An antibody Fv against a bacterial four-helix bundle protein

How can antibody loops grip a helical surface where oily side chains lie among charged ones? That was the problem posed by this bacterial four-helix bundle protein, since burying a hydrophobic patch generally pays, while burying a charge without a partner is costly.

The target: MKEFQHKGMASGKWSQFSLVEQLANIGSEVGRSIRWFKANDKERFESSFIRALELFELTLADNRWKGRRKEIARSKEVFCSLLTEPEFFKEIDHEFDSLNEYFLQFGIAANAKKGR

The starting antibody: VH: EVQLVESGGGLVQPGGSLKLSCAASGFTSGIYSDNWVRQAPGKGLEWVARILSKTLEGDTYYADSVKDRFTISRDDSKNTAYLQMNNLKTEDTAVYYCARYDYGPLSTESYWGQGTLVTVSS VL: QTVVTQEPSLTVSPGGTVTLTCGSSTGAVTTSNYANWVQQKPGQAPRGLIGSTSYRYSGTPARFSGSLLGGKAALTLSGVQPEDEAEYYCLLGYTANLVFGGGTKLTVL

In silico complex, binder last:
């Protein structure tokens, strides 16, 4: 079991981010996980996959999102299923693209707030 | 069954106001954007305004041609987006479509209504 | 003022292949422009075909594919059918705005 890779985030820095910023950071790790999965790069895949899961857990533990956890948990469930049980999906590349598009929306929203 | 239904179009004089509605049904995602797109008679499509869902923090965006005259809004309890159009000009004459981009983790979809006609004429 | 440019019209034979392009006055089109392709048949509402450069929406036939080509967004139809005769609009995203191209009228002869 790899060590928790986001120790600074676990100690409270994560709580300074908005929901769209947290989900944008998760999306970056989701995107990397999909890329390395497709490239059959086991080491980079496992690293980014674990980072994504740690960020999901930090977001799910953030009390500010109490009323929104169902959607966040659903997106984590999809991420895990696609990457650990890909054989259950007939058009896995299309599903990877859908998940990336989903997380892209949070990145767009987060960047728009920075540029305003 | 997923549906978008526009309403509120009609005939109005220059300088007048109208409020369009886009009622959405059959949607289950909390991640989406609602858009108004217009098409003047015999012309192409023109993007007008966009509102993000609550989870995306509800930001609004406007084409320069309508900025400060049009306001997009949303009533989540009715799952309805609105376009308040003030100080209407003859060049605002068009069919107004609403469109939703619905972002689910397994499926991203694009939905369009059938349009509502706005005529701005003396 | 940003202009998005498409071919005004193109003709293709049934079973043929055609590529529609979508250029930006601001420079090369990239994935950061999130290109969308929208189909509109005469007298009908528009229909989304492709989002985010290459993502095929549900119900979009597999003969439609989206890509970037030579600094433009591209919509390629392979094995064109008579029912593909329509107007095709490209929609590009910029920081605050979305901008439609002028549309390409595709004739299938």
């Amino acid at each position: 079991m790899k060590e928790f890779q986001h120790k600074g985030m676990a100690s409270g820095k994560w709580s300074q981010f908005s929901l769209v910023e947290q989900l944008a950071n998760i999306g970056s790790e989701v995107g990397r996980s999909i890329r390395w999965f497709k490239a059959n790069d086991k080491e980079r895949f496992e690293s980014s996959f674990i980072r994504a899961l740690e960020l999901f857990e930090l977001t799910l533990a953030d009390n500010r999102w109490k009323g929104r956890r169902k959607e966040i948990a659903r997106s984590k469930e999809v991420f895990c299923s696609l990457l650990t049980e890909p054989e259950f999906f007939k058009e896995i590349d299309h599903e990877f693209d859908s998940l990336n598009e989903y997380f892209l929306q949070f990145g767009i929203a987060a960047n728009a707030k920075k540029g305003r | 069954e997923v549906q978008l239904v526009e309403s509120g179009g009609g005939l109005v004089q220059p300088g007048g106001s109208l409020k369009l509605s886009c009622a959405a049904s059959g949607f289950t995602s909390g991640i989406y954007s609602d858009n108004w797109v217009r098409q003047a008679p015999g012309k192409g499509l023109e993007w007008v305004a966009r509102i993000l869902s609550k989870t995306l923090e509800g930001d609004t965006y406007y084409a320069d041609s309508v900025k400060d005259r049009f306001t997009i809004s949303r009533d989540d309890s009715k799952n309805t987006a609105y376009l308040q159009m003030n100080n209407l000009k003859t060049e605002d004459t068009a069919v107004y479509y609403c469109a939703r981009y619905d972002y689910g983790p397994l499926s991203t979809e694009s939905y369009w209504g059938q349009g509502t006609l706005v005529t701005v004429s003396s | 003022q940003t202009v998005v440019t498409q071919e005004p019209s193109l003709t293709v034979s049934p079973g043929g292949t055609v590529t529609l392009t979508c250029g930006s006055s601001t420079g090369a089109v990239t994935t950061s422009n999130y290109a969308n392709w929208v189909q509109q048949k005469p007298g009908q509402a528009p229909r989304g075909l492709i989002g985010s450069t290459s993502y095929r929406y549900s119900g979009t036939p597999a003969r439609f594919s989206g890509s970037l080509l030579g600094g433009k967004a591209a919509l390629t139809l392979s094995g064109v059918q008579p029912e593909d005769e329509a107007e095709y609009y490209c929609l590009l995203g910029y920081t605050a705005n979305l901008v439609f191209g002028g549309g390409t009228k595709l004739t299938v002869l």

All structures and binding outcomes here were predicted by computer, and none was measured. Numbering runs sequentially along each chain.

At the start, heavy-chain CDR-H3 lay across target V78, S98 and Y102, and CDR-H2 reached from target F106 to K113 and R116. Light-chain tyrosines added packing.

The first mutant, heavy-chain E57->Y/Y103->N/G104->Y, was predicted to reduce affinity sharply. The original residues had supplied, respectively, a salt bridge to target K113, packing around Y102 and a backbone hydrogen bond to S98. The mutant could not be placed reliably, and no single mutation could be blamed.

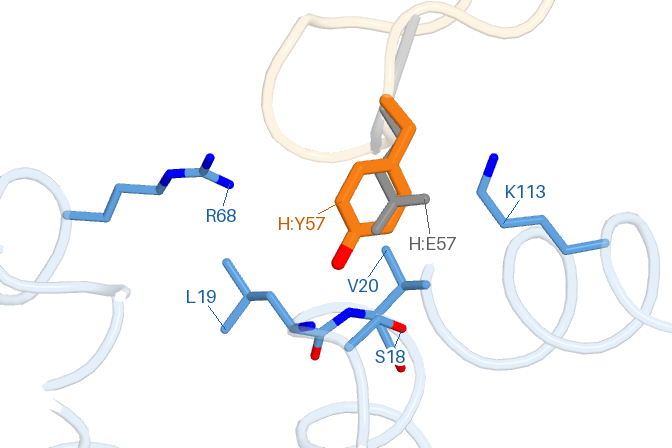
Heavy-chain E57->Y is overlaid on the earlier pose near target V20 and K113, with the old side chain gray, the new one orange and target residues blue. Each close-up shows one of several predicted models, with close polar atoms joined by dashes; the text goes by what most predictions agree on, which may be fewer bonds.

Computationally, light-chain R56->L bound comparably to the starting design. Both residues hydrogen-bonded to target H94 through the CDR-L2 backbone, which probably explained the tolerance. Arginine stayed.

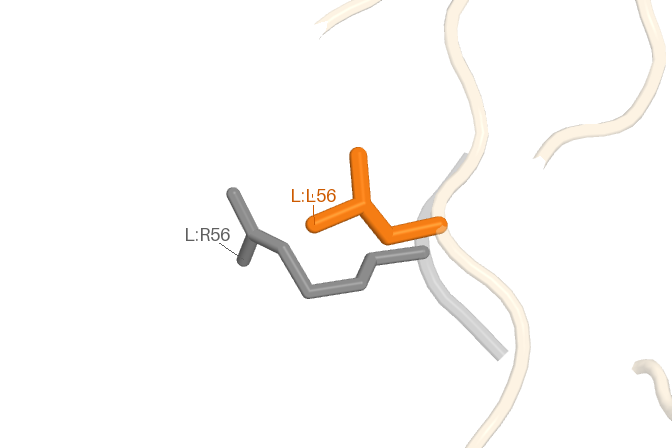
Light-chain R56->L is shown with no target residue near enough to draw.

With heavy-chain P105->D/L106->Q and light-chain Y34->M, predicted affinity went far down. Proline and leucine had covered target V78, and the CDR-L1 tyrosine had rested against target L104 and I108. No dependable pose emerged, perhaps partly because polar groups suited the V78 patch poorly.

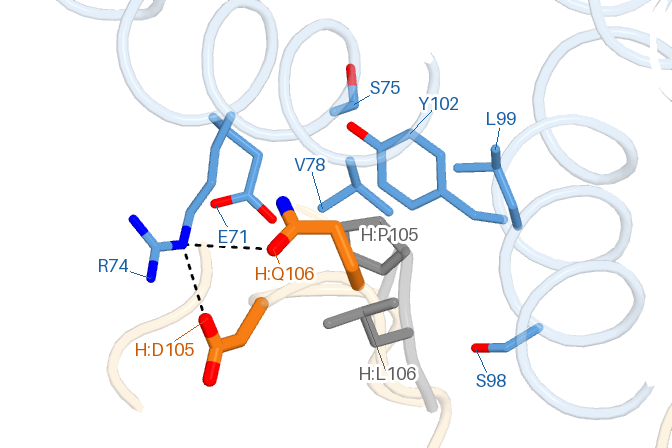
Heavy-chain P105->D/L106->Q appears beside target V78, L99 and Y102.

Now, heavy-chain I31->V: it was predicted to bind better, and was carried forward. In CDR-H1, both side chains touched target Y102, Q105 and F106. The smaller valine may have fitted more easily, but the contacts did not explain the gain.

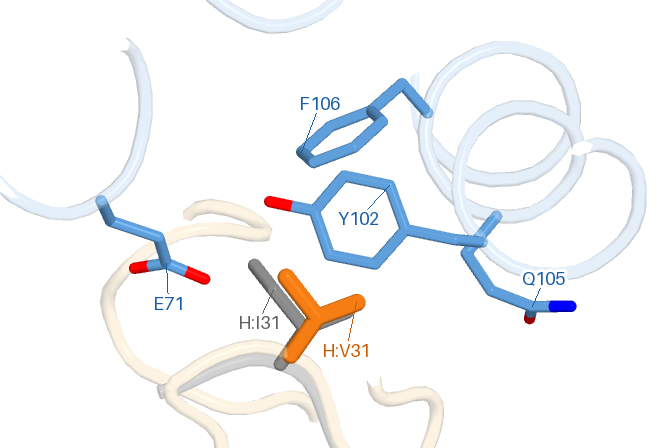
Heavy-chain I31->V appears with target Y102, Q105 and F106.

According to the model, heavy-chain G30->E/T55->L increased binding over the best design so far, and both mutations were kept. In CDR-H2, threonine had touched target F106, while leucine also reached R68 and E71. The CDR-H1 glutamate pressed against target E71, which glycine had only grazed, bringing like charges together. Broader packing may have outweighed that repulsion.

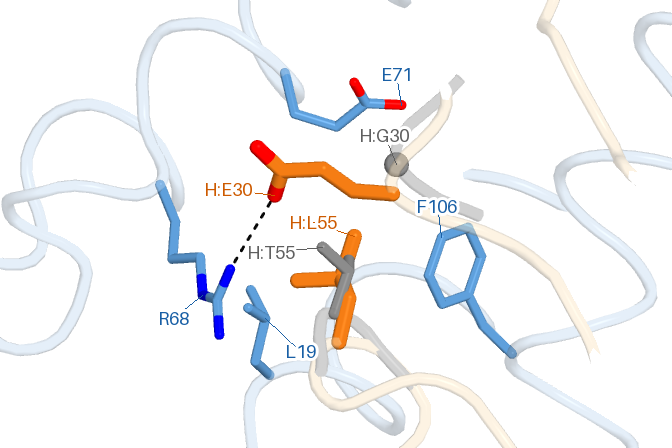
Heavy-chain G30->E/T55->L is drawn with target R68, E71 and F106.

Light-chain S52->N was an affinity-neutral change in the prediction, and was not retained. This CDR-L2 position traded a hydrogen bond with target E101 for packing against it, apparently an even exchange.

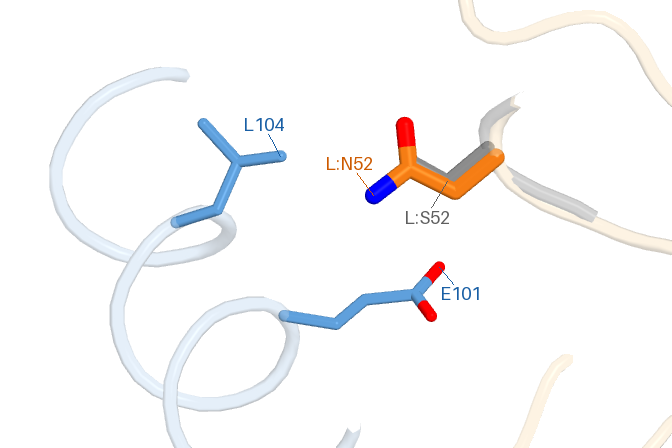
Light-chain S52->N sits near target E101 and L104.

Heavy-chain G104->E/P105->L/S107->G was computed to bind far less favorably than the best design so far, with no trustworthy pose. Glycine and serine had made backbone hydrogen bonds to target S98, and proline had bonded backbone to backbone with target L99. Because glycine permits unusual turns and proline restricts them, the mutations plausibly reshaped CDR-H3.

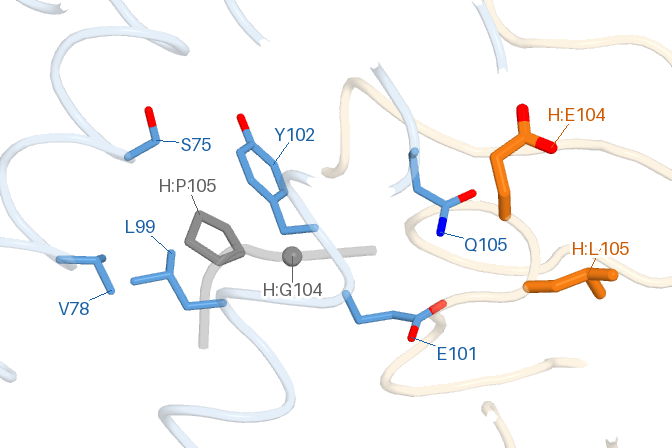
Heavy-chain G104->E/P105->L is overlaid on the earlier pose near target V78, L99 and Y102.

For heavy-chain L106->Y with light-chain Y55->N, predicted affinity went down. Leucine had contacted target V78, L82 and E95, whereas tyrosine kept only V78. The light-chain asparagine gained a hydrogen bond to target E101 but gave up packing against H94 and S98. Several CDR-H3 backbone bonds to target S98 and L99 also vanished, suggesting a displaced loop.

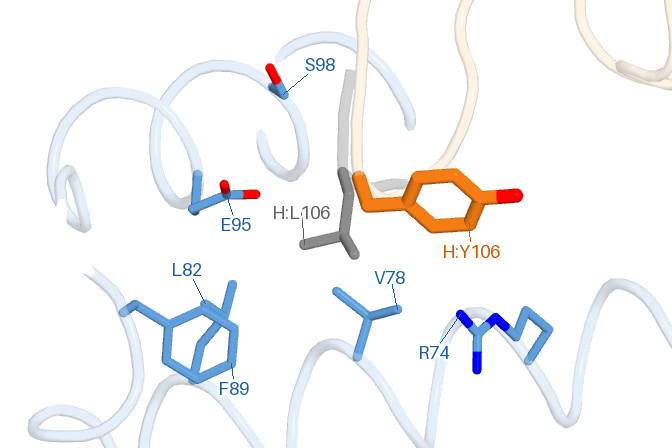
Heavy-chain L106->Y is shown among target V78, L82 and E95.

So what about heavy-chain S107->E/T108->E with light-chain R56->G? This mutant was predicted to bind worse. Heavy-chain E107 and light-chain G56 lost their predecessors' backbone bonds to target S98 and H94, respectively. Heavy-chain E108 still bonded to target S98 but put negative charge beside E101, a likely penalty.

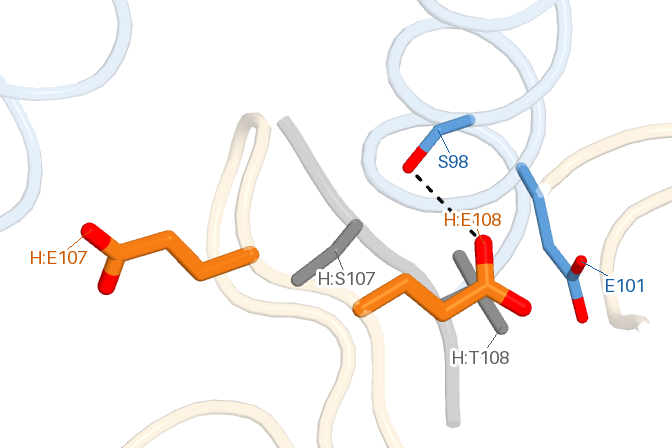
Heavy-chain S107->E/T108->E appears with target S98 and E101.

According to the model, heavy-chain Y103->P greatly decreased binding. Tyrosine had lain against target E101, Y102 and Q105, and its replacement left the pose uncertain. Proline removed the aromatic ring and constrained the backbone, and either could have been responsible.

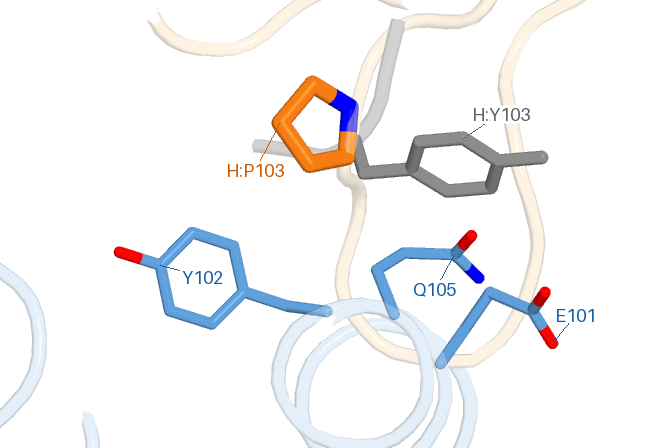
Heavy-chain Y103->P is overlaid on the earlier pose beside target E101, Y102 and Q105.

Heavy-chain E30->T/T108->Y with light-chain T95->G enhanced predicted affinity and became the best design so far. Heavy-chain T30 replaced the like-charge contact at target E71 with a hydrogen bond. Heavy-chain Y108 kept the packing against target E101, while backbone bonding to target S98 shifted from heavy-chain positions 104, 107 and 108 to P105. The CDR-L3 glycine just brushed target I108, where threonine had made no lasting contact. Relieved repulsion was a plausible contributor, though no mutation was tested alone.

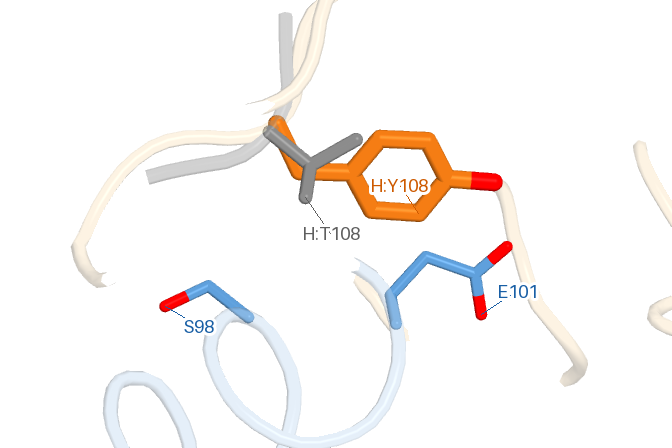
Heavy-chain T108->Y is drawn beside target S98 and E101.

Computationally, heavy-chain L56->Y with light-chain R56->T bound much less favorably. Both positions kept their partners, target Q105 and F106 for the first and H94 for the second. Elsewhere, despite some new contacts, heavy-chain V31, L52 and Y103 lost packing against target Q105, A109 and Y102, respectively. The bulkier ring may have nudged its neighbors away.

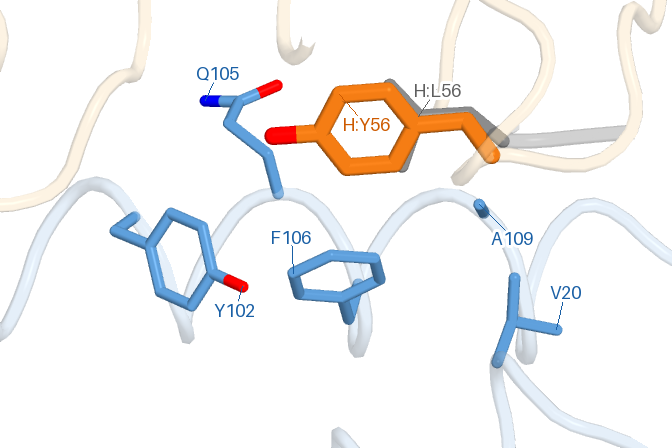
Heavy-chain L56->Y appears with target Q105, F106 and A109.

With heavy-chain Y108->R, predicted affinity dropped steeply. Tyrosine had simply rested against target E101, and arginine added a salt bridge there and hydrogen bonds to S98. However, heavy-chain D59 lost its salt bridge to target K113, and packing against target Y102 and H94 suffered. Attractive local chemistry apparently came at the expense of the wider fit.

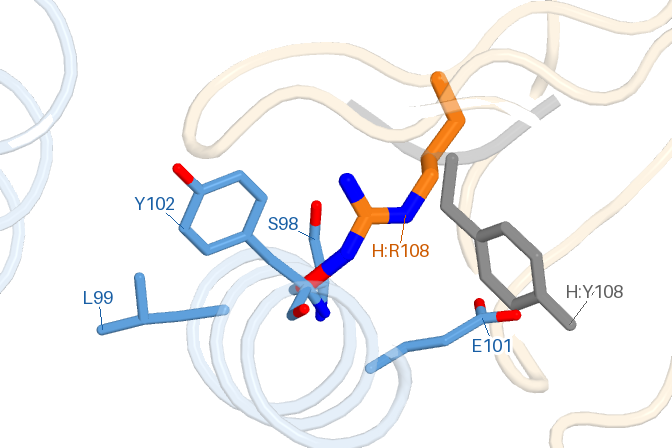
Heavy-chain Y108->R sits beside target S98 and E101.

Then came heavy-chain L56->G, which was predicted to bind far worse and gave no reliable pose. Leucine had covered target Q105 and F106. Glycine removed that hydrophobic side chain and may also have loosened CDR-H2.

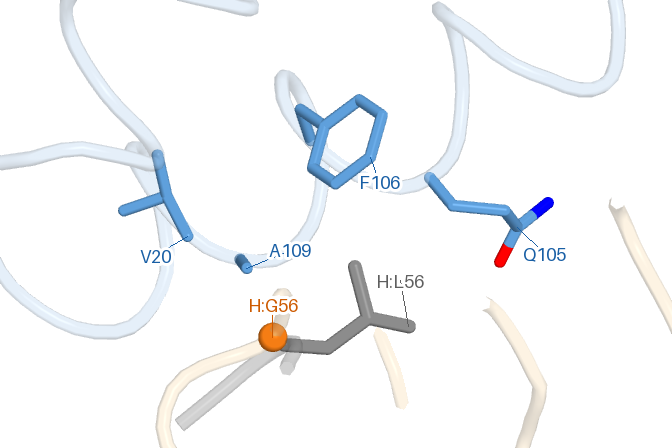
Heavy-chain L56->G is shown near target Q105 and F106.

In the model, heavy-chain L55->F/L106->W with light-chain Y34->D decreased binding. Phenylalanine added contacts with target L19 and L23, while tryptophan exchanged target L82 and E95 for S81 and F89. Aspartate gave up the tyrosine's contacts with target L104 and I108 and approached the like-charged E101. That may have masked any benefit from the larger rings.

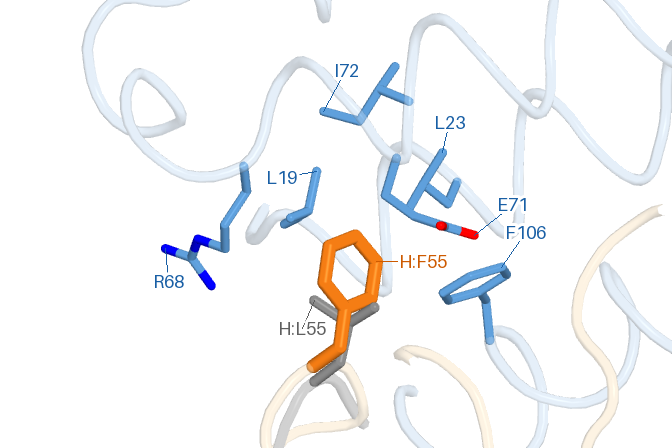
Heavy-chain L55->F appears among target L19, L23, R68 and F106.

Heavy-chain E57->Y/G104->V was predicted to be strongly affinity-reducing. Tyrosine kept the packing against target V20 and K113 but swapped the salt bridge for a hydrogen bond to S18. Valine, like glycine, hardly met the target, yet neighboring heavy-chain P105 lost its backbone bonds to target S98 and L99. Lost charge pairing and altered loop shape could both have contributed.

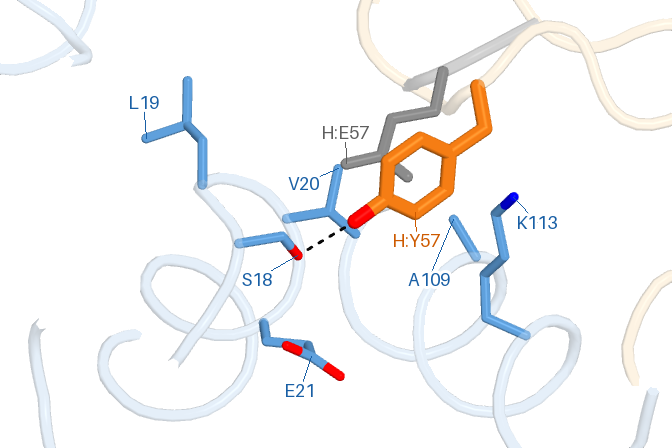
Heavy-chain E57->Y is drawn with target S18, V20 and K113.

The best design overall carried heavy-chain G30->T/I31->V/T55->L/T108->Y and light-chain T95->G. It was predicted to bind far better than the start, with a confidently modelled interface.

Its sequence: VH: EVQLVESGGGLVQPGGSLKLSCAASGFTSTVYSDNWVRQAPGKGLEWVARILSKLLEGDTYYADSVKDRFTISRDDSKNTAYLQMNNLKTEDTAVYYCARYDYGPLSYESYWGQGTLVTVSS VL: QTVVTQEPSLTVSPGGTVTLTCGSSTGAVTTSNYANWVQQKPGQAPRGLIGSTSYRYSGTPARFSGSLLGGKAALTLSGVQPEDEAEYYCLLGYGANLVFGGGTKLTVL

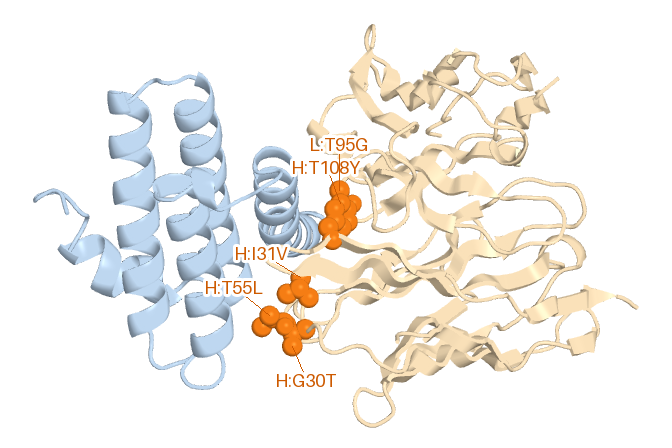
The final complex shows the target in pale blue and the binder in pale orange, with side chains that differ from the start as orange spheres.

So what did this target want? In heavy-chain CDR-H3, the predictions favored an aromatic Y103 against target Y102 and Q105, a G104-P105 turn offering backbone bonds to target S98 and L99, and an aliphatic L106 on target V78 and L82. At heavy-chain 108, tyrosine suited the site much better than arginine.

Around that loop, they favored a compact heavy-chain V31, a neutral, polar heavy-chain T30 beside target E71, heavy-chain leucines 55 and 56 over target F106, and acidic heavy-chain E57 and D59 facing target K113 and R116. Light-chain tyrosines 34 and 55 supplied further packing, while light-chain 52 and 56 each tolerated a substitution. Many of these preferences rested on combined mutations and so remained tentative.

The predictions argued against stripping heavy-chain L56, placing acids beside target E101, disturbing the CDR-H3 turn, and gaining a local contact at the cost of the surrounding interface.